Nanobody variants against a bacterial thioesterase domain-containing protein

Target: MRKFELKRSDFSYSYKVATRWKDMDSYGHVNNATYLTYFEDARITMIKKWKLKEKSLIVASIKVDYLAQIKHPSSLEVCAKVSRVGGSSFDVLSYIFEEGGDKPVAVSTIVVVCFDYERQRPVRVFPQILEEVKE

Starting nanobody, numbered sequentially: QVQLVESGGRLVQTGGSLRLSCAASGDTISNYVMGWFRQAPGKEREFVAAIGRRGRRTYYADSVAGRFTISRDNAKNTVALQMNSLKPEDTAIYYCAALRRSSSGELDEYWGQGTQVTVSS

All structures and binding changes here come from computer prediction, not from laboratory measurement.

1. What does Gly52Glu + Leu107Phe do to the starting nanobody? The mutations lie in CDR2 and CDR3, and neither original residue has known contacts, since the start cannot be reliably placed on the target. The variant is a poorer predicted binder. Its position is also uncertain, so contacts offer no explanation, and the start remains the baseline, the best design so far.

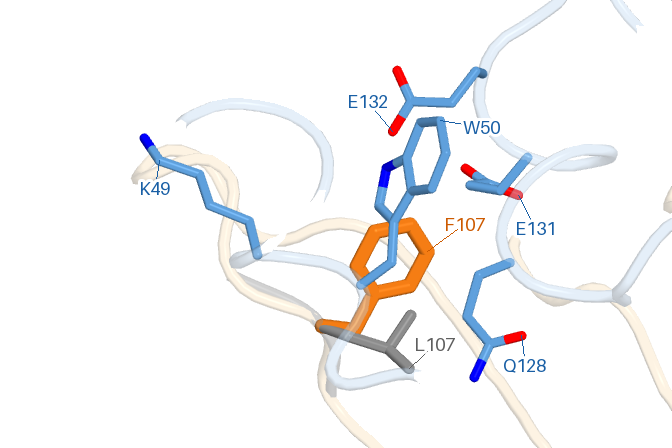
Leu107Phe near target Trp50, Gln128 and Glu131, with the old binder laid onto the new pose (old side chain gray, new one orange, target residues blue). The close-ups each come from a single predicted structure, whose polar contacts are dashed; the text goes by what most predictions agree on, which may be fewer bonds.

2. How does Tyr59His in CDR2 fare? Tyr59 likewise has no dependable contacts. The variant is a better predicted binder and becomes the baseline. The nanobody now has a defined position, with His59 resting against target Val85 and Val133 and hydrogen bonding to the Val85 backbone. The compact, polar ring may suit this exposed piece of strand.

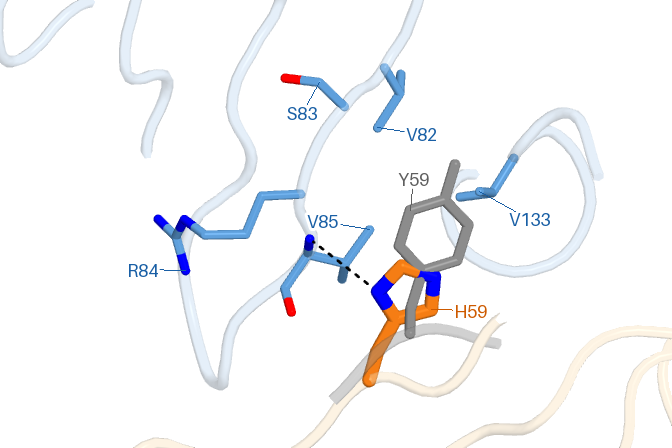
Tyr59His with target Arg84, Val85 and Val133.

3. What follows from Arg53Asp + Leu99Phe? In CDR2, Arg53 forms a salt bridge with target Glu131 and a backbone hydrogen bond to Glu135, while Leu99 in CDR3 touches target Pro127 and Leu130. The pair is expected to enhance affinity, and both are carried forward. Asp53 meets target Lys134 and bonds to the Glu135 backbone, despite that residue's like charge. Phe99 keeps the leucine's partners, perhaps covering them more fully. Elsewhere, binder Val33 gains target Val133 and Lys134, while binder Arg101 loses a salt bridge to Glu132. Neither mutation can be credited alone.

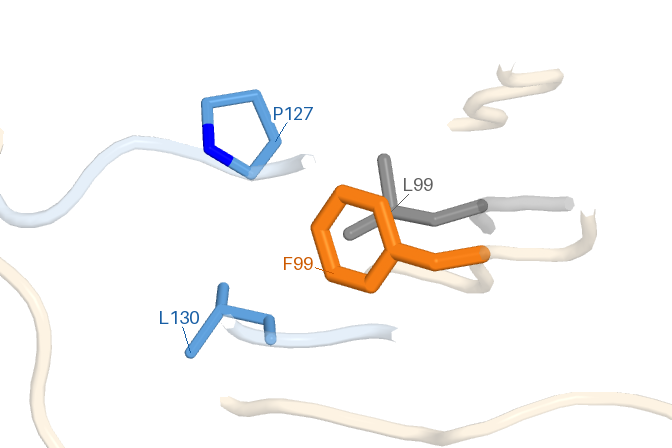
Leu99Phe with target Pro127 and Leu130.

4. What happens with Arg101Ile in CDR3? Arg101 forms a salt bridge with target Glu131 and a hydrogen bond to the Gln128 backbone. The result is a large predicted loss. No reliable binding position remains, probably because a short, branched hydrocarbon is a poor match for this acidic face of the target's helix.

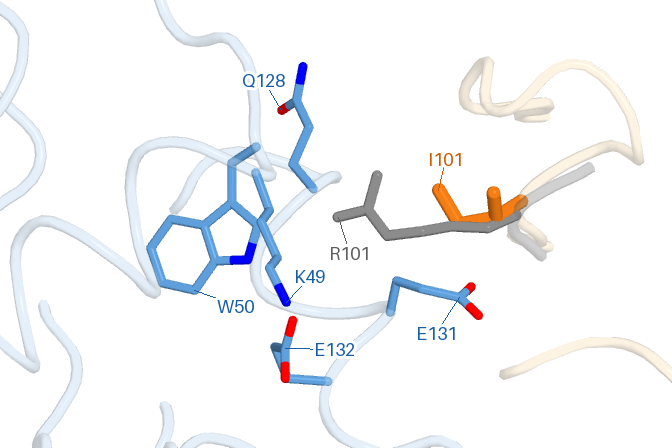
Arg101Ile with target Gln128, Glu131 and Glu132.

5. How does Arg57Lys + His59Tyr in CDR2 compare with the baseline? Arg57 bonds to the backbones of target Val82 and Glu132 and lies against Val133 and Glu135. His59 touches target Arg84, Val85 and Val133 and bonds to the Val85 backbone. This combination is expected to reduce affinity. Lys57 loses the bonds to Val82 and Glu132, while Tyr59 gives up Arg84 and bonds to Val82 instead of Val85. Either change could be responsible.

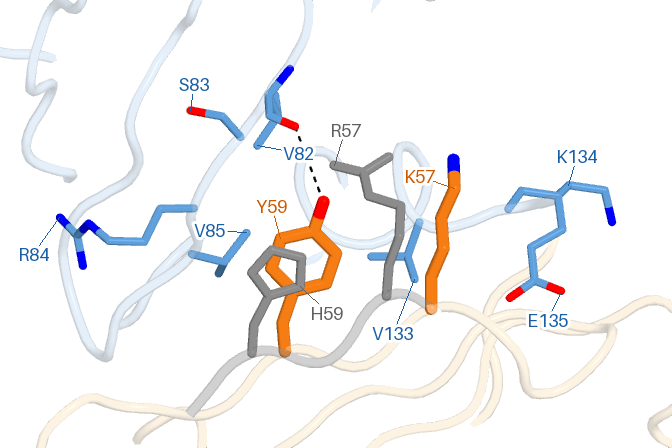
Arg57Lys + His59Tyr with target Val82, Arg84, Val85, Val133 and Glu135.

6. What is the effect of Gly52Leu? This CDR2 glycine only grazes target Val133 and Glu135. The variant is a much poorer predicted binder. It cannot be placed with confidence, which suggests that the loop runs too close to the target's tail to admit a bulky side chain.

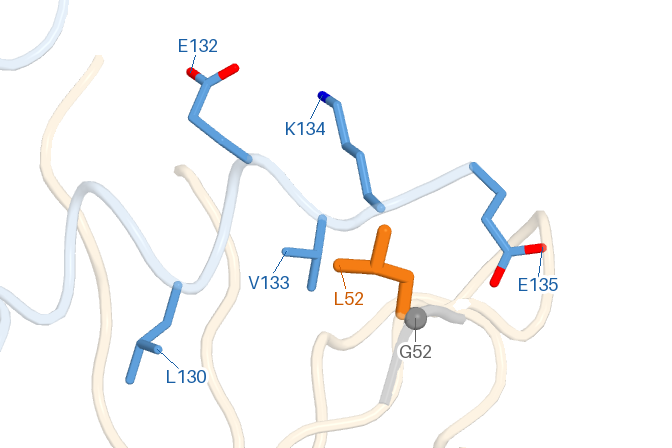
Gly52Leu near target Val133 and Glu135, with the variant laid onto the earlier design's pose.

7. What comes of Glu109Ile in CDR3? Glu109 leans on target Pro127. Affinity is expected to fall sharply. The binding position becomes uncertain, which one lost contact hardly explains. A residue that branches close to the backbone may disturb the shape of CDR3.

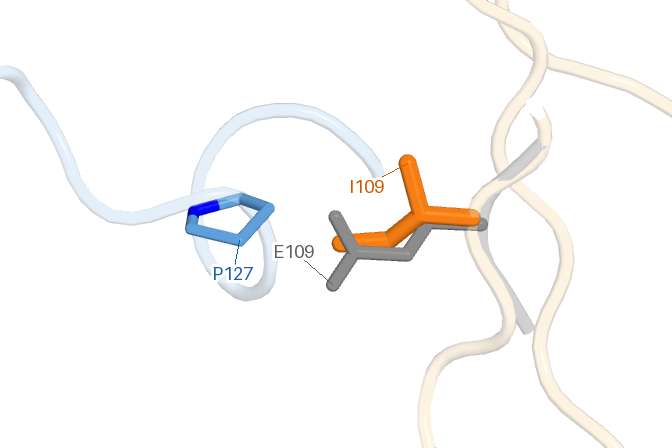
Glu109Ile near target Pro127, with the variant laid onto the earlier design's pose.

8. What does Arg57Lys do alone? Arg57 reaches target Val82, Glu132, Val133 and Glu135. Predicted binding is essentially unchanged, and the baseline keeps arginine. Lys57 retains only Glu135, but binder Phe99 gains target Glu131 and binder Arg101 gains a salt bridge to Glu132, which may compensate. This points to His59Tyr as the likelier cause of the loss in variant 5.

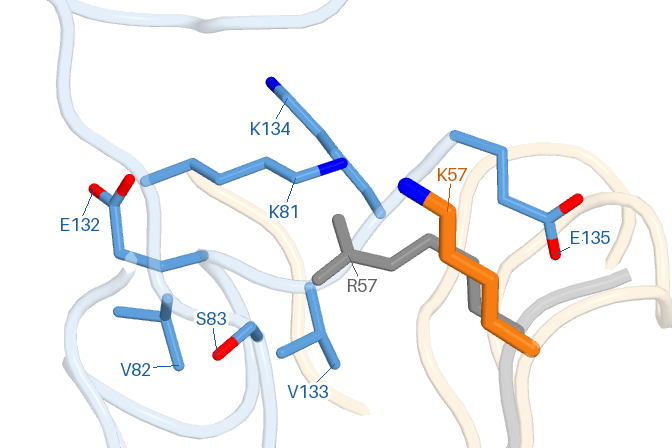
Arg57Lys with target Val82, Glu132, Val133 and Glu135.

9. How does Gly52Arg turn out? Gly52 lies just within reach of target Val133 and the acidic Glu135. There is a large predicted loss. The model finds no dependable arrangement, and since leucine behaves similarly, lack of room seems to matter more than charge.

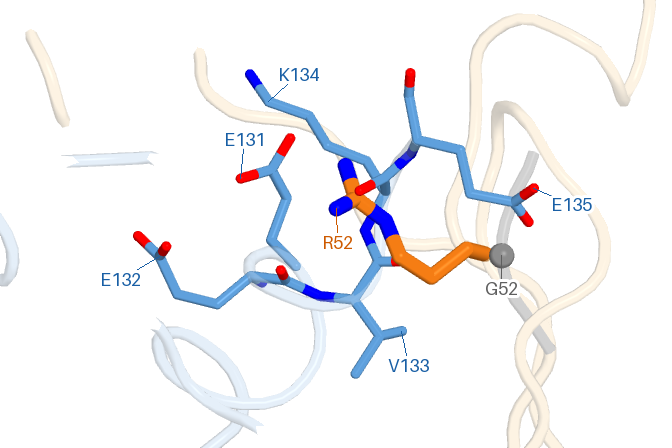
Gly52Arg near target Glu131, Val133 and Glu135, with the variant laid onto the earlier design's pose.

10. What about Gly55Val in CDR2? Gly55 hydrogen bonds through its backbone to target Glu135. The mutation is expected to reduce affinity greatly. The nanobody no longer settles into a clear position. Glycine can adopt backbone angles that other residues resist, and the loop may need these to wrap around Glu135.

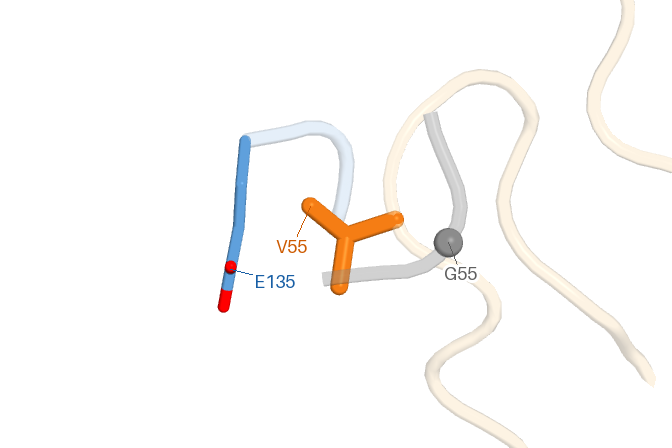
Gly55Val with target Glu135.

11. What does Glu109Thr change? The target partner of this CDR3 glutamate is Pro127. The variant is a poorer predicted binder, though less so than with isoleucine. Thr109 makes no consistent target contact, and a new contact between binder Arg56 and target Glu135 does not make up the difference. Both replacements are shorter, branched and uncharged, so glutamate's reach, flexibility or charge may count.

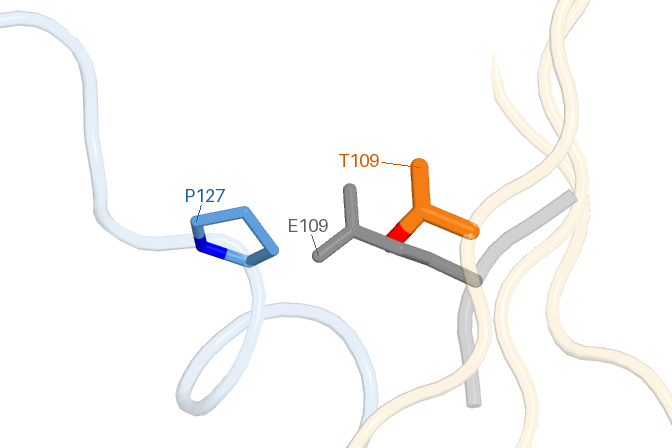
Glu109Thr with target Pro127.

12. Where does Leu107Ser in CDR3 lead? Leu107 lies across target Pro127, Gln128 and Glu131. The outcome is a steep predicted loss. The placement becomes unreliable, plausibly because a small, polar serine cannot cover the stretch of helix that leucine does.

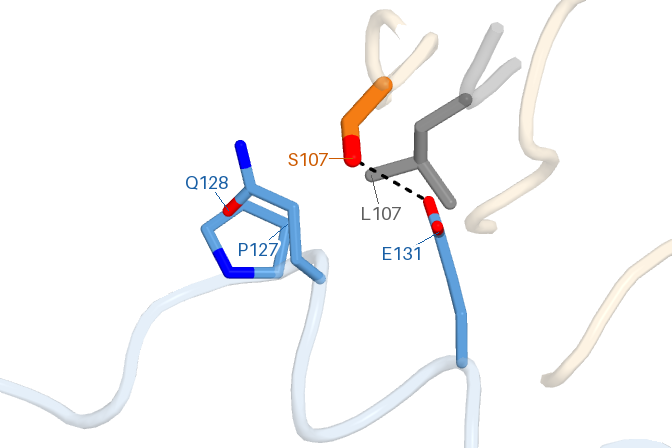
Leu107Ser with target Pro127, Gln128 and Glu131.

13. What results from Arg57Gly? In CDR2, Arg57 links the target's strand at Val82 to its tail at Glu132, Val133 and Glu135. This is a far poorer predicted binder. No trustworthy complex emerges. Since lysine is tolerated, the position probably needs length or positive charge more than arginine's particular hydrogen bonds, and glycine may also loosen the loop.

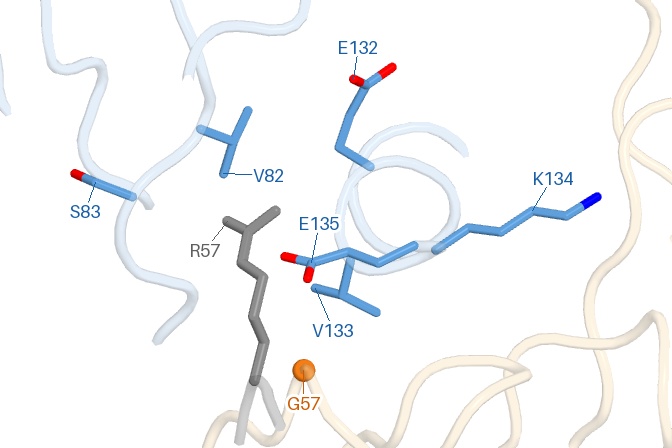
Arg57Gly with target Val82, Glu132, Val133 and Glu135.

14. How does Ala50Val in CDR2 affect the interface? Ala50 makes only glancing contact with target Leu130. The mutation brings a large predicted gain and joins the baseline. Val50 sits against both Leu130 and Val133 of the target, so its two extra methyl groups probably fill a hydrophobic gap that alanine leaves open.

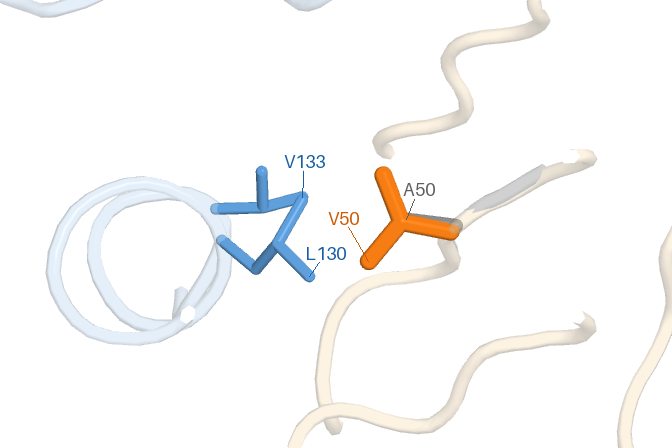
Ala50Val with target Leu130 and Val133.

15. What does Arg101Lys do in CDR3? Arg101 still bonds to the target's Gln128 backbone and pairs with Glu131. Expected affinity stays about level, and arginine is retained. Lys101 rests on Glu131 without either polar link. Given the result with isoleucine, a long, positive side chain near this acidic patch seems to matter more than a specific salt bridge.

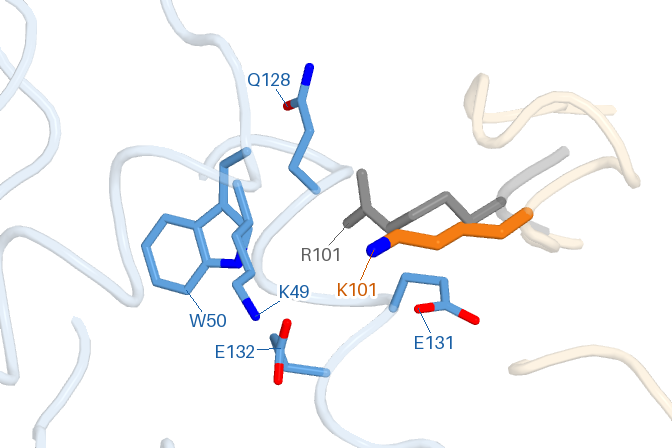
Arg101Lys with target Gln128, Glu131 and Glu132.

16. How does Gly52Arg + His59Asp in CDR2 fare? Gly52 brushes target Val133 and Glu135, while His59 contacts target Arg84, Val85 and Val133. Together the mutations are expected to reduce affinity severely. The binding position is left unresolved. Gly52Arg alone already gives a large predicted loss, so little can be inferred about Asp59.

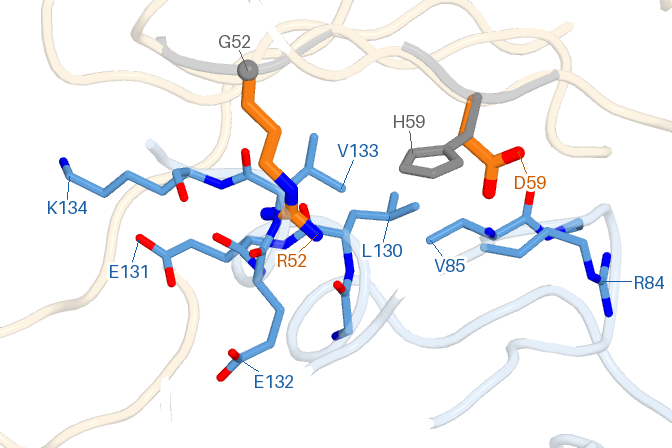
Gly52Arg + His59Asp near target Arg84, Val85 and Val133, with the variant laid onto the earlier design's pose.

17. What is the result of Gly55Arg? The backbone of this CDR2 glycine bonds to target Glu135. The variant is a much poorer predicted binder. As with valine, it has no reliable placement, despite carrying a charge opposite to that of Glu135. This supports the idea that the loop's shape depends on glycine.

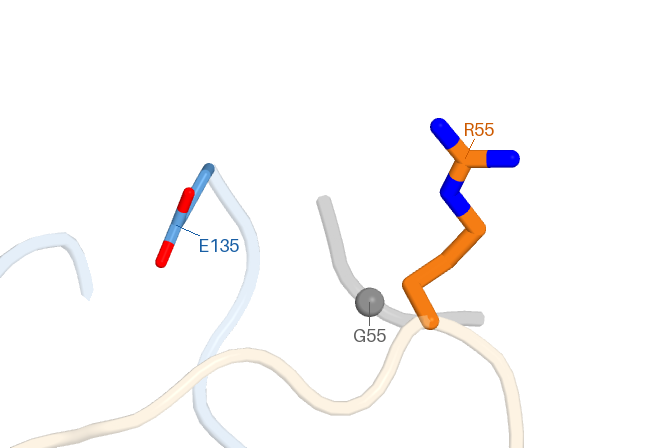
Gly55Arg with target Glu135.

The best design is variant 14, which carries Ala50Val + Arg53Asp + Tyr59His + Leu99Phe. It is a far better predicted binder than the start, and its interface is modelled with confidence.

Final nanobody: QVQLVESGGRLVQTGGSLRLSCAASGDTISNYVMGWFRQAPGKEREFVAVIGDRGRRTHYADSVAGRFTISRDNAKNTVALQMNSLKPEDTAIYYCAAFRRSSSGELDEYWGQGTQVTVSS

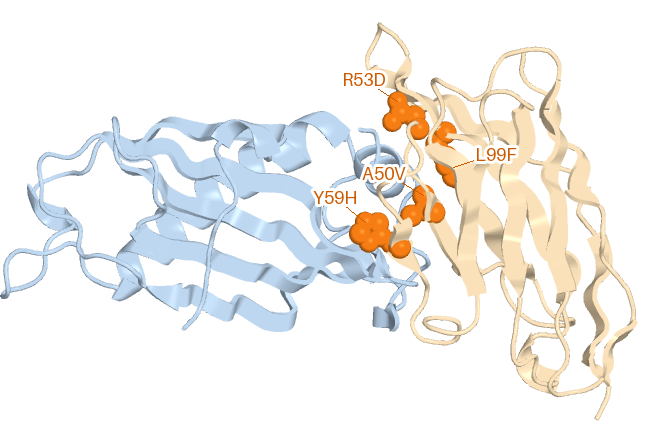
The final complex, with the target pale blue, the binder pale orange and the side chains that differ from the start as orange spheres.

The predictions favor a binder that covers the target's hydrophobic Pro127, Leu130 and Val133 with closely fitting nonpolar side chains. Val50 gives the clearest gain, alongside Phe99 and Leu107. The unmutated framework residues Phe37 and Phe47 also meet target Leu130, and binder Glu44 pairs with target Arg121.

Around that core, the predictions favor histidine at binder position 59, against the target's Val85 backbone, and a long, positive side chain at 57 and 101, near the acidic end of the target. Glutamate is preferred at 109, and glycine at 52 and 55, where CDR2 closes around target Glu135. Asp53 fits this loop too, though it is only tested together with Phe99. The changes to avoid are bulk at either glycine, short uncharged residues at 57, 101 or 109, and a small polar residue at 107.